# Designing a minibinder for a PD-(D/E)XK nuclease domain

A phenylalanine sits in a loop of the target, just ahead of a largely hydrophobic β-strand, and offers its aromatic ring to a binder. The target is a PD-(D/E)XK nuclease domain-containing protein from Erysipelotrichales.

Target sequence: KESGEGRFDIALVPRRITRECIILECKHSKSVGTLIQDSQIAADQIVQKGYREIFIRQGYPQVLGYGISFYRKQCYITKCKD

The starting minibinder has 87 residues: LKVILPMNSPYINAEVTVEAPDEYKEEAEKIALEFAKKMGEAASDENLKEKKLKKELLKEIKKFIKKLKKLAKKSGKVKVTEKIEVN

A model of the two together, with the target as the first chain:
Amino acid sequence: KESGEGRFDIALVPRRITRECIILECKHSKSVGTLIQDSQIAADQIVQKGYREIFIRQGYPQVLGYGISFYRKQCYITKCKD
Amino acid sequence: LKVILPMNSPYINAEVTVEAPDEYKEEAEKIALEFAKKMGEAASDENLKEKKLKKELLKEIKKFIKKLKKLAKKSGKVKVTEKIEVN
């Protein structure tokens, strides 16, 4: 997990296993022109890291993943496919 | 609800876990998004040299923890674990 290079993740895991988990993979962009692509790359990283499978195996019914990119005060969000 | 930040980077290593009532999940999400935005703004600021960048990142991590602690206190009990190492 590479945070000082503008990439990090955050997990929100409910105590009640009947609720969904949320995983945010965050990436800073170097320009506004790459915001959309960077959010897609971040979403793909959630899949590649296998984070959702960890919580699904624990019994959570759904794990929502979001790839989020930032440049200055702008951001773009790509939701991971189920 | 556990809010978990595992961060390993050249500048800062941090492990933060905060427990809060599940009903505050949406508020915790907003706090996490604000934190992510501030971290990204600092990382993309070409005028911040390494020492200033480390300070700015640490400042934002502390703000994140403080906001989550306030959220957790609404339940009357707070459990927070944090380890922060500036490299």
């Amino acid at each position: 997990k590479e945070s000082g290079e503008g990439r990090f993740d955050i997990a929100l895991v409910p105590r009640r296993i009947t609720r969904e988990c949320i995983i945010l993979e965050c990436k800073h962009s170097k320009s506004v022109g790459t915001l959309i692509q960077d959010s897609q790359i971040a979403a793909d990283q959630i899949v590649q890291k296998g984070y959702r499978e960890i919580f699904i195996r624990q019994g959570y019914p759904q794990v929502l993943g979001y790839g989020i990119s930032f440049y200055r005060k702008q951001c773009y969000i790509t939701k991971c496919k189920d | 609800l556990k809010v978990i930040l595992p961060m390993n980077s050249p500048y800062i290593n941090a492990e933060v876990t905060v427990e809060a009532p599940d009903e505050y999940k949406e508020e915790a999400e907003k706090i996490a998004l604000e934190f992510a935005k501030k971290m990204g703004e600092a990382a993309s600021d070409e005028n911040l040299k390494e020492k200033k960048l480390k300070k700015e990142l640490l400042k934002e991590i502390k703000k994140f923890i403080k906001k989550l602690k306030k959220l957790a206190k609404k339940s009357g009990k707070v459990k927070v674990t944090e380890k922060i190492e500036v490299n």

That phenylalanine, target Phe8, is met by both the first strand and the first helix of the binder. The strand also makes backbone hydrogen bonds with target Ala11 and Val13, while the helix lies across target Ile10, Leu12, Ile22, Cys26 and Phe70.

All structures and effects on binding here are a prediction model's presumably reasonable guesses, not measurements. Each step mutates the best design so far, called the reference, and is compared with it.

## Step 1: A28L + A36P

With A28L + A36P, predicted binding is reduced. In the binder's first helix, Ala28 grazes target Leu12, and Ala36 rests against target Phe8, Cys26 and Phe70. The variant cannot be placed reliably on the target. Proline lacks the backbone NH that a helix needs, making it a plausible cause, though Leu28 may contribute.

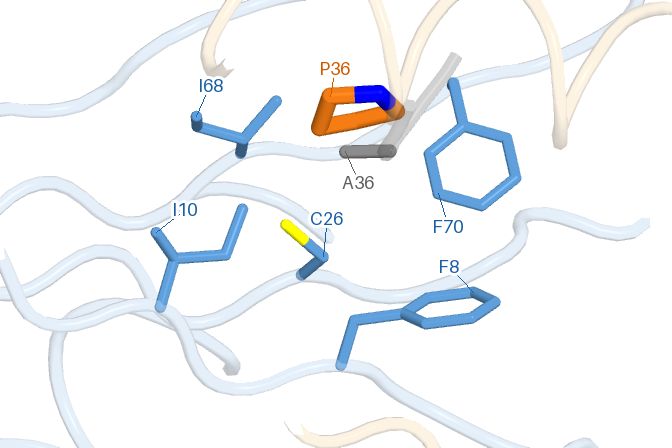
A36P with target Phe8, Ile10, Cys26, Ile68 and Phe70, showing the old side chain in gray, the new in orange and target residues in blue. The close-ups each come from a single predicted structure, whose polar contacts are dashed; a bond that most other predictions lack is treated as absent in the text.

## Step 2: I4E + D22K

I4E + D22K is predicted to be deleterious. Binder Ile4 pairs its backbone with target Ala11, while Asp22, in a binder loop, lies against target Pro14 and Arg15 and hydrogen-bonds to the backbone of Arg15 and Arg16. The new contacts are uncertain, but lysine cannot accept hydrogen bonds as aspartate does, and the arginines may repel it.

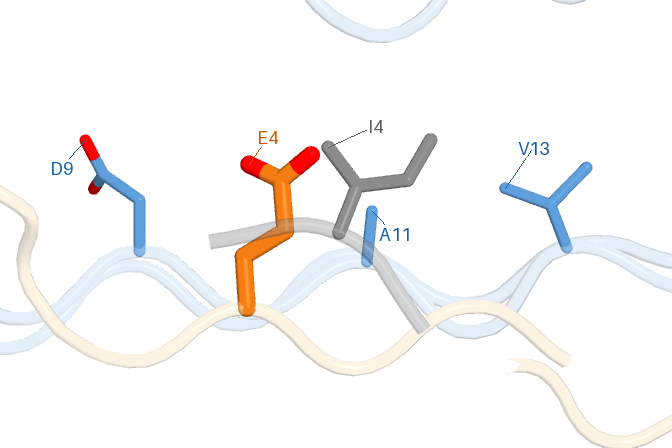
I4E beside target Asp9, Ala11 and Val13.

## Step 3: D22N + E41Q

D22N + E41Q is expected to hurt binding. Both mutations turn an acid into an amide, one beside target Arg15 and Arg16, the other where the binder helix brushes target Arg72 and Lys73. No dependable complex emerges; weaker attraction to these basic patches is one possible reason.

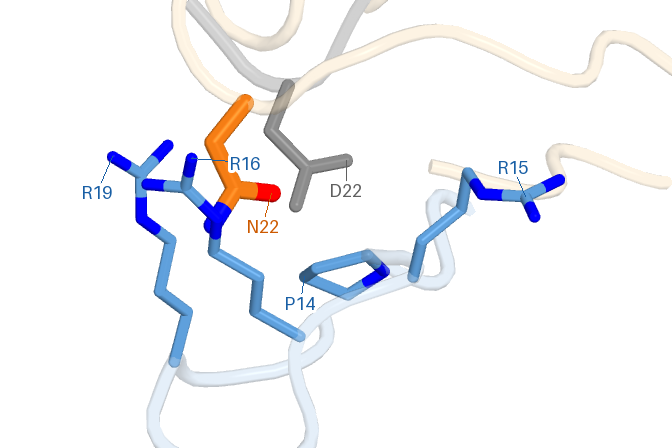
D22N, overlaid on the reference pose, with target Pro14, Arg15, Arg16 and Arg19.

## Step 4: I4M + E23W

Predicted affinity is lower for I4M + E23W. Binder Ile4 pairs with target Ala11, and loop residue Glu23 only skims target Arg19. The variant's placement is unresolved. Methionine could make the same backbone bond, so the cost may lie in losing a strand-favoring side chain or in exposing a bulky tryptophan.

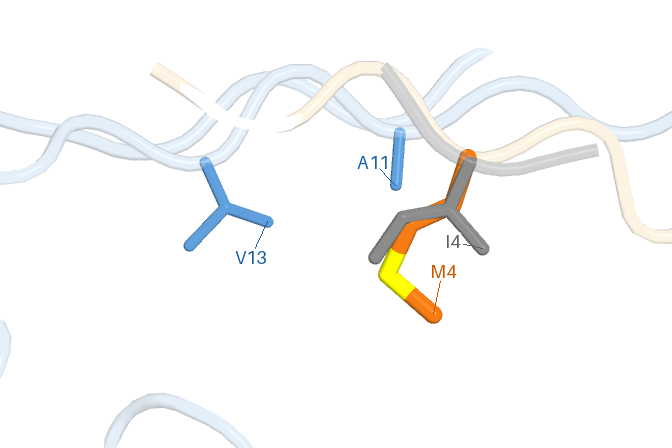
I4M beside target Ala11 and Val13.

## Step 5: L1G + D22K

L1G + D22K is predicted to impair binding. Glycine removes the side chain that binder Leu1 lays on target Leu12, and lysine again reverses the charge facing target Arg15 and Arg16. Either could explain why no convincing bound arrangement is found.

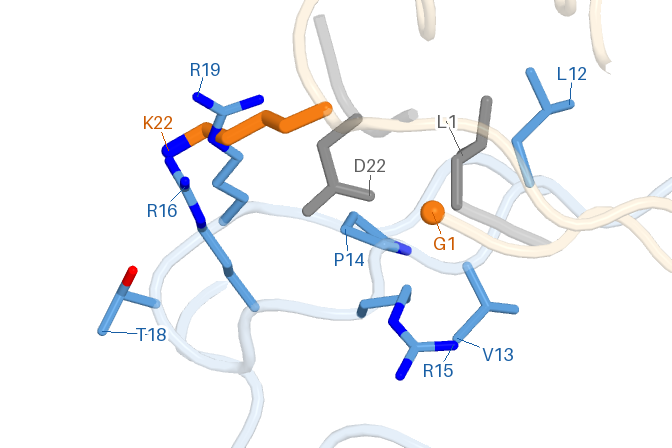
D22K and L1G, overlaid on the reference pose, with target Leu12 through Arg16, Thr18 and Arg19.

## Step 6: N8W

N8W alone reduces predicted binding. Asn8, at the end of the binder's first strand, has no consistent target contact, and the tryptophan variant has no trustworthy pose. The contacts do not explain this result.

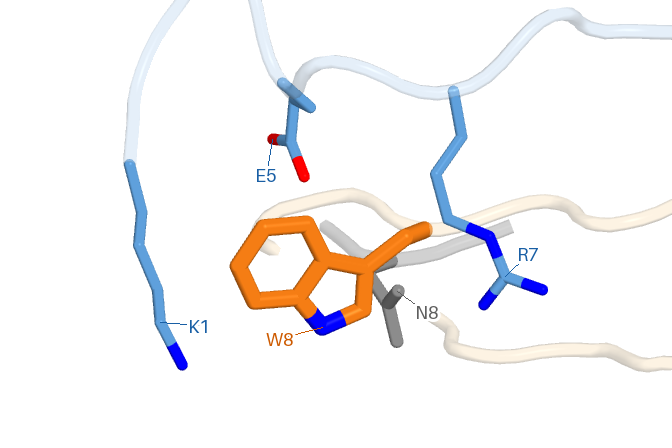
N8W with target Lys1, Glu5 and Arg7.

## Step 7: M7V + A32M

M7V + A32M is expected to hurt. Met7 in the binder strand touches target Phe8, and Ala32 in the helix sits on target Ile10. The variant's contacts cannot be assigned. Valine may fall short of the ring, or methionine may crowd a space that suits alanine.

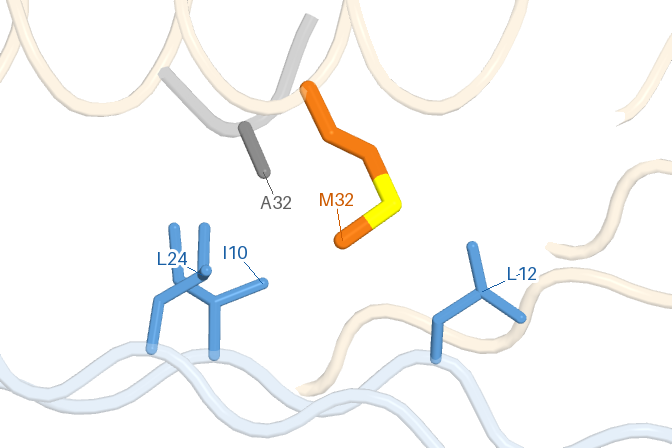
A32M with target Ile10, Leu12 and Leu24.

## Step 8: L5I

L5I is predicted to be deleterious. Leu5 in the binder strand leans on target Phe8, whereas the isoleucine variant finds no clear binding mode. The two residues are equal in size, which suggests that side-chain shape matters beside this ring.

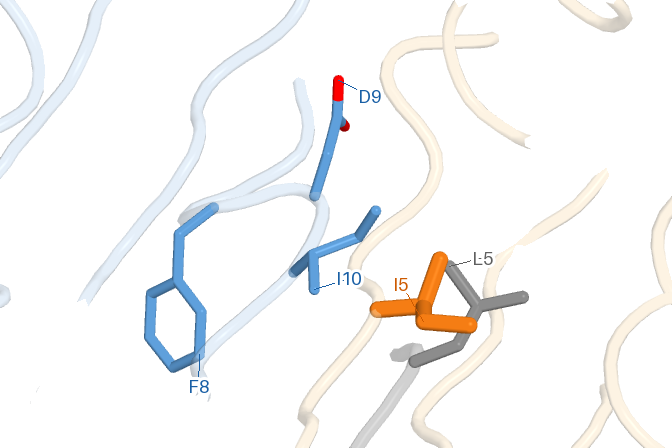
L5I beside target Phe8, Asp9 and Ile10.

## Step 9: L1Q + D22R

For L1Q + D22R, predicted affinity is lower. A polar amide replaces the leucine against target Leu12, and a positive side chain replaces the aspartate at target Arg15 and Arg16. The resulting pose is doubtful. Every replacement of binder Asp22 so far accompanies a loss, although always alongside another mutation.

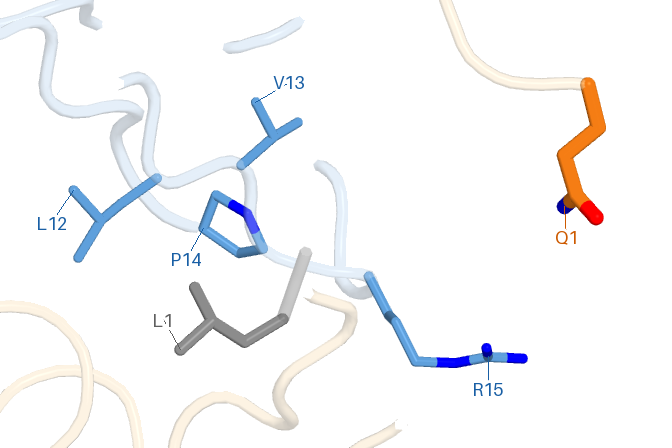
L1Q, overlaid on the reference pose, with target Leu12, Val13, Pro14 and Arg15.

## Step 10: G40T + S44N

G40T + S44N is predicted to impair binding. Binder Gly40 and Ser44, one helical turn apart, lightly touch target His28, and Ser44 also brushes target Arg72. Larger side chains may hold the helix away, but there is no reliable pose to confirm this.

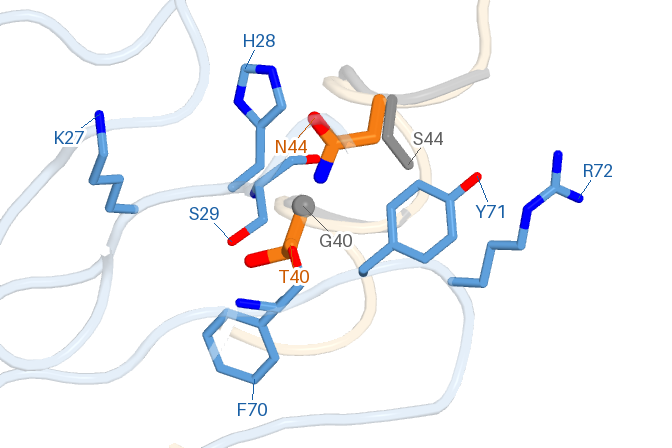
G40T and S44N, overlaid on the reference pose, with target Lys27 through Ser29 and Phe70 through Arg72.

## Step 11: D22K + K37E

With D22K + K37E, predicted binding is reduced, so the starting design remains the reference. Besides giving up the aspartate at target Arg15 and Arg16, the binder loses Lys37, which lies along target Phe70 and Lys73. The shorter glutamate might cover that ring less well, though the variant's geometry is uncertain.

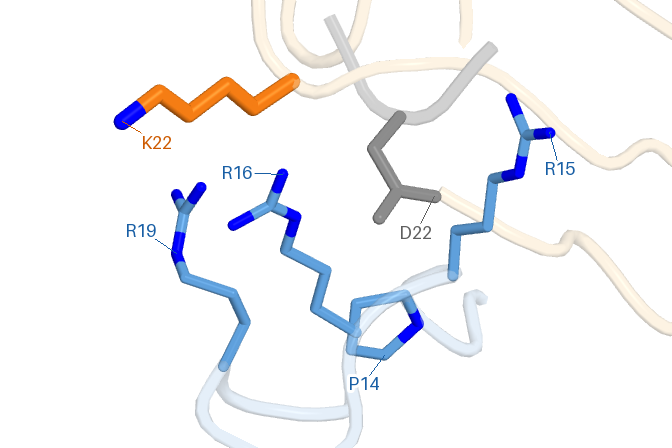
D22K with target Pro14, Arg15, Arg16 and Arg19.

## Step 12: M39Q + A43W

With M39Q + A43W, predicted binding is greatly improved, and this variant becomes the reference. In the binder helix, Gln39 keeps the contact that methionine makes with target Phe8. Ala43 touches only target His28, whereas Trp43 also reaches target Glu5 and Gly6. The broad indole plausibly bridges two parts of the site, but neither mutation is tested alone.

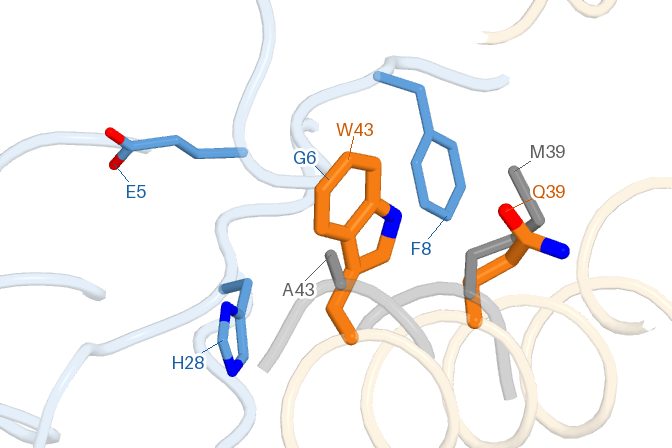
A43W and M39Q with target Glu5, Gly6, Phe8 and His28.

## Step 13: S9G + A32K

S9G + A32K is predicted to be strongly deleterious. Ser9, in a binder loop, hardly meets target Gly4, while binder Ala32 rests on target Ile10. The variant has no credible bound pose. A long, charged lysine facing a hydrophobic surface is the likelier cause, though glycine may also loosen the loop.

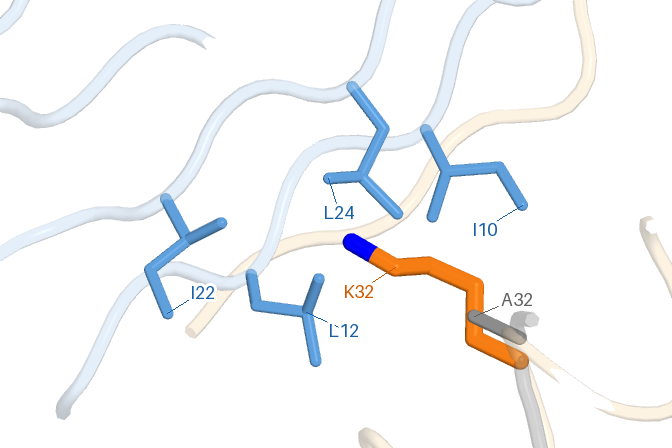
A32K, overlaid on the reference pose, with target Ile10, Leu12, Ile22 and Leu24.

## Step 14: N8S

N8S leaves predicted binding essentially unchanged and is not kept. In this reference, binder Asn8 grazes target Gly4; serine makes similarly faint contacts with target Glu2, Ser3, Gly4 and Arg7. Neither small polar side chain appears to contribute much.

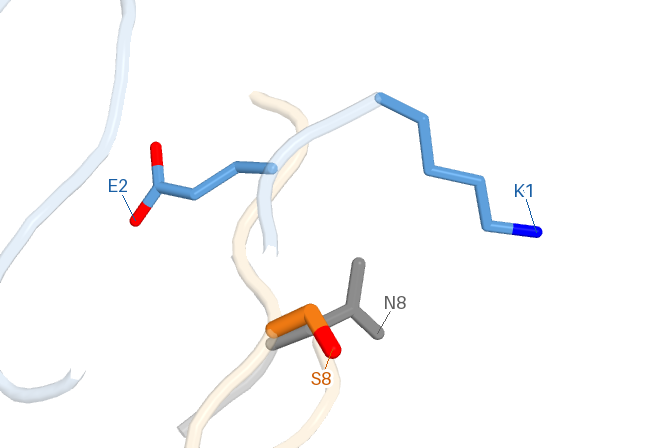
N8S with target Lys1 and Glu2.

## Step 15: E29L

E29L is predicted to be beneficial and is carried forward. Glu29 in the binder helix contacts target Ile22, and leucine keeps that contact while adding target Leu24. Matching these nonpolar residues with a nonpolar side chain apparently outweighs two lost contacts: binder Lys25 with target Ile22, and binder Glu41 with target Lys73.

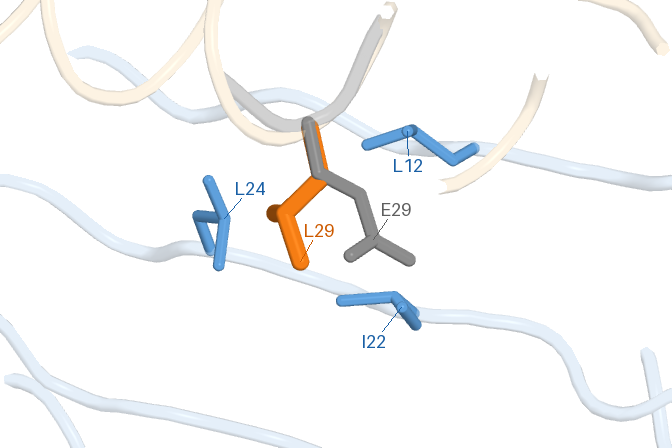
E29L with target Leu12, Ile22 and Leu24.

## Step 16: L5A + N8M

L5A + N8M is expected to hurt. Binder Leu5 lies against target Phe8, but alanine only skims target Asp9 and Ile10. Binder Met8 turns a faint contact with target Arg7 into a backbone hydrogen bond. Elsewhere, binder Val3, Pro6 and Glu41 gain interactions with target Leu12, Asp9 and Arg72, respectively, while binder Phe35 leaves target Ile10. The lost hydrophobic packing seems to matter more than the gains.

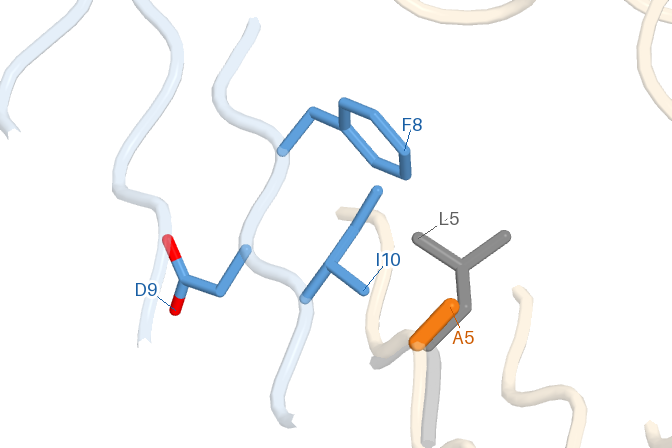
L5A beside target Phe8, Asp9 and Ile10.

## Step 17: L1M + W43A

Predicted affinity is lower with L1M + W43A. Binder Met1 retains target Leu12 and trades target Val13 for Pro14. Binder Ala43 keeps target His28 but loses Gly6. The two contacts lost in step 15 return without making up the difference. Together with step 12, this points to Trp43 as useful, without isolating it.

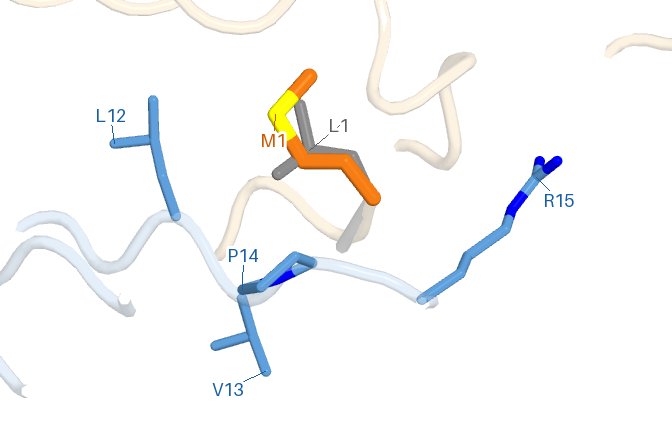
L1M with target Leu12, Val13, Pro14 and Arg15.

## Step 18: A36L + E41D

A36L + E41D is predicted to improve binding, and both mutations join the reference. Binder Ala36 touches target Phe8 and Phe70, whereas leucine reaches target Asp9, Ile10, Leu24 and Cys26. Binder position 41 stays peripheral, brushing target His28 instead of Arg72 and Lys73. Fuller hydrophobic packing by Leu36 is the likelier explanation, although Asp41 may contribute.

The binder strand also adjusts. Ile4 and Pro6 take over from Leu5 at target Phe8, Pro6 trades target Asp9 for Arg7, and binder Leu1 releases target Val13.

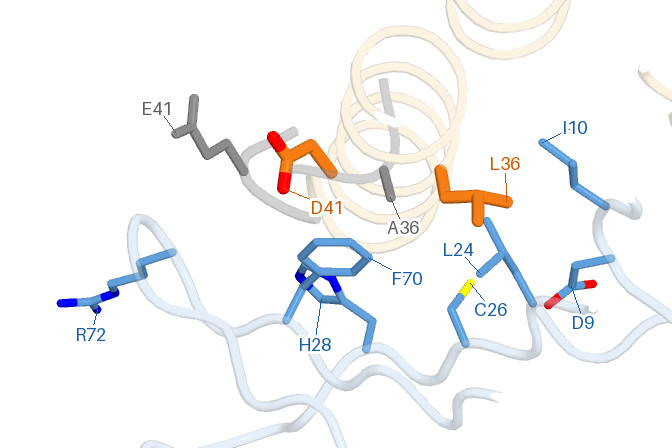
A36L and E41D with target Asp9, Ile10, Leu24, Cys26, His28, Phe70 and Arg72.

## Step 19: K2E + G40L

With K2E + G40L, predicted binding is greatly reduced. Binder Glu2 preserves the backbone hydrogen bond to target Val13. Where binder Gly40 just grazes target His28, leucine presses on target Cys26, Lys27, His28 and Phe70. The binder shifts, and its Glu15 loses a salt bridge to target Arg7. Leucine may act as a wedge, adding local contacts at the expense of the overall fit.

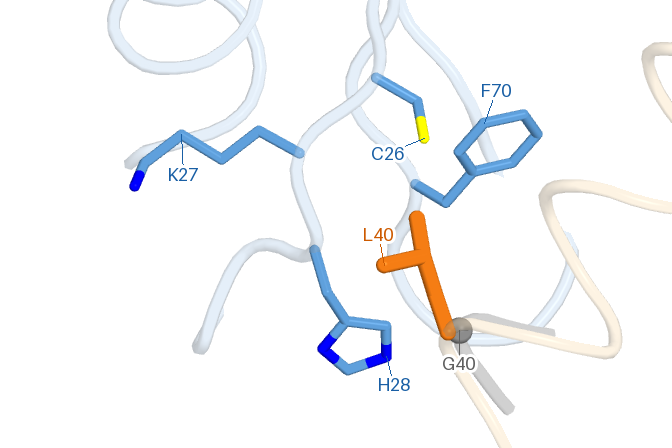
G40L with target Cys26, Lys27, His28 and Phe70.

## The best design

The design from step 18 is the best overall, with far higher predicted affinity than the start and a confidently modelled interface. It carries E29L + A36L + M39Q + E41D + A43W.

Its sequence is: LKVILPMNSPYINAEVTVEAPDEYKEEALKIALEFLKKQGDAWSDENLKEKKLKKELLKEIKKFIKKLKKLAKKSGKVKVTEKIEVN

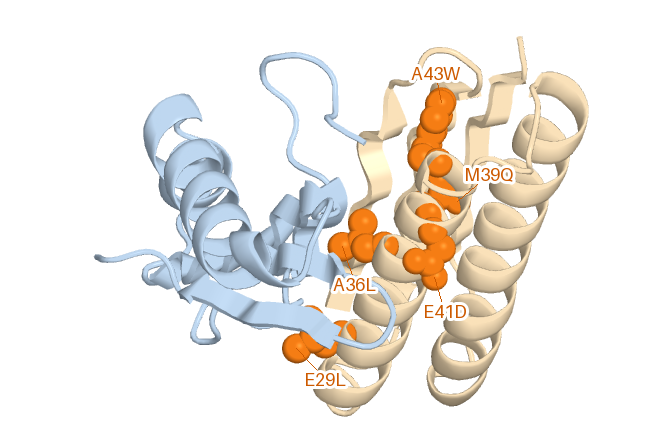
The whole final complex, with the target in pale blue, the binder in pale orange and side chains that differ from the start as orange spheres.

## What this target wants from a binder

The predictions favor a strand that pairs with target Val13 and Ala11 through binder positions 2 and 4, with nonpolar side chains around target Phe8. Beside it, a helix should cover target Ile10, Leu12, Leu24 and Cys26, using leucines at binder positions 29 and 36 and a small alanine at 32. Leu29 has the most direct support. Tryptophan at binder position 43 also appears favored, although it makes no firm contact in the final model.

At the rim, the models favor acidic binder residues near target arginines: Asp22 at the backbone of target Arg15 and Arg16, and Glu15 opposite target Arg7. Binder Leu1 covers target Leu12, and the long side chain of binder Lys37 covers target Phe70.

In the binder, the predictions argue against replacing Leu5 or placing tryptophan at position 8. On the less direct evidence of paired mutations, they also disfavor losing Asp22, putting proline at 36, and enlarging positions 32 and 40, where small residues seem to let the helix lie close to the target.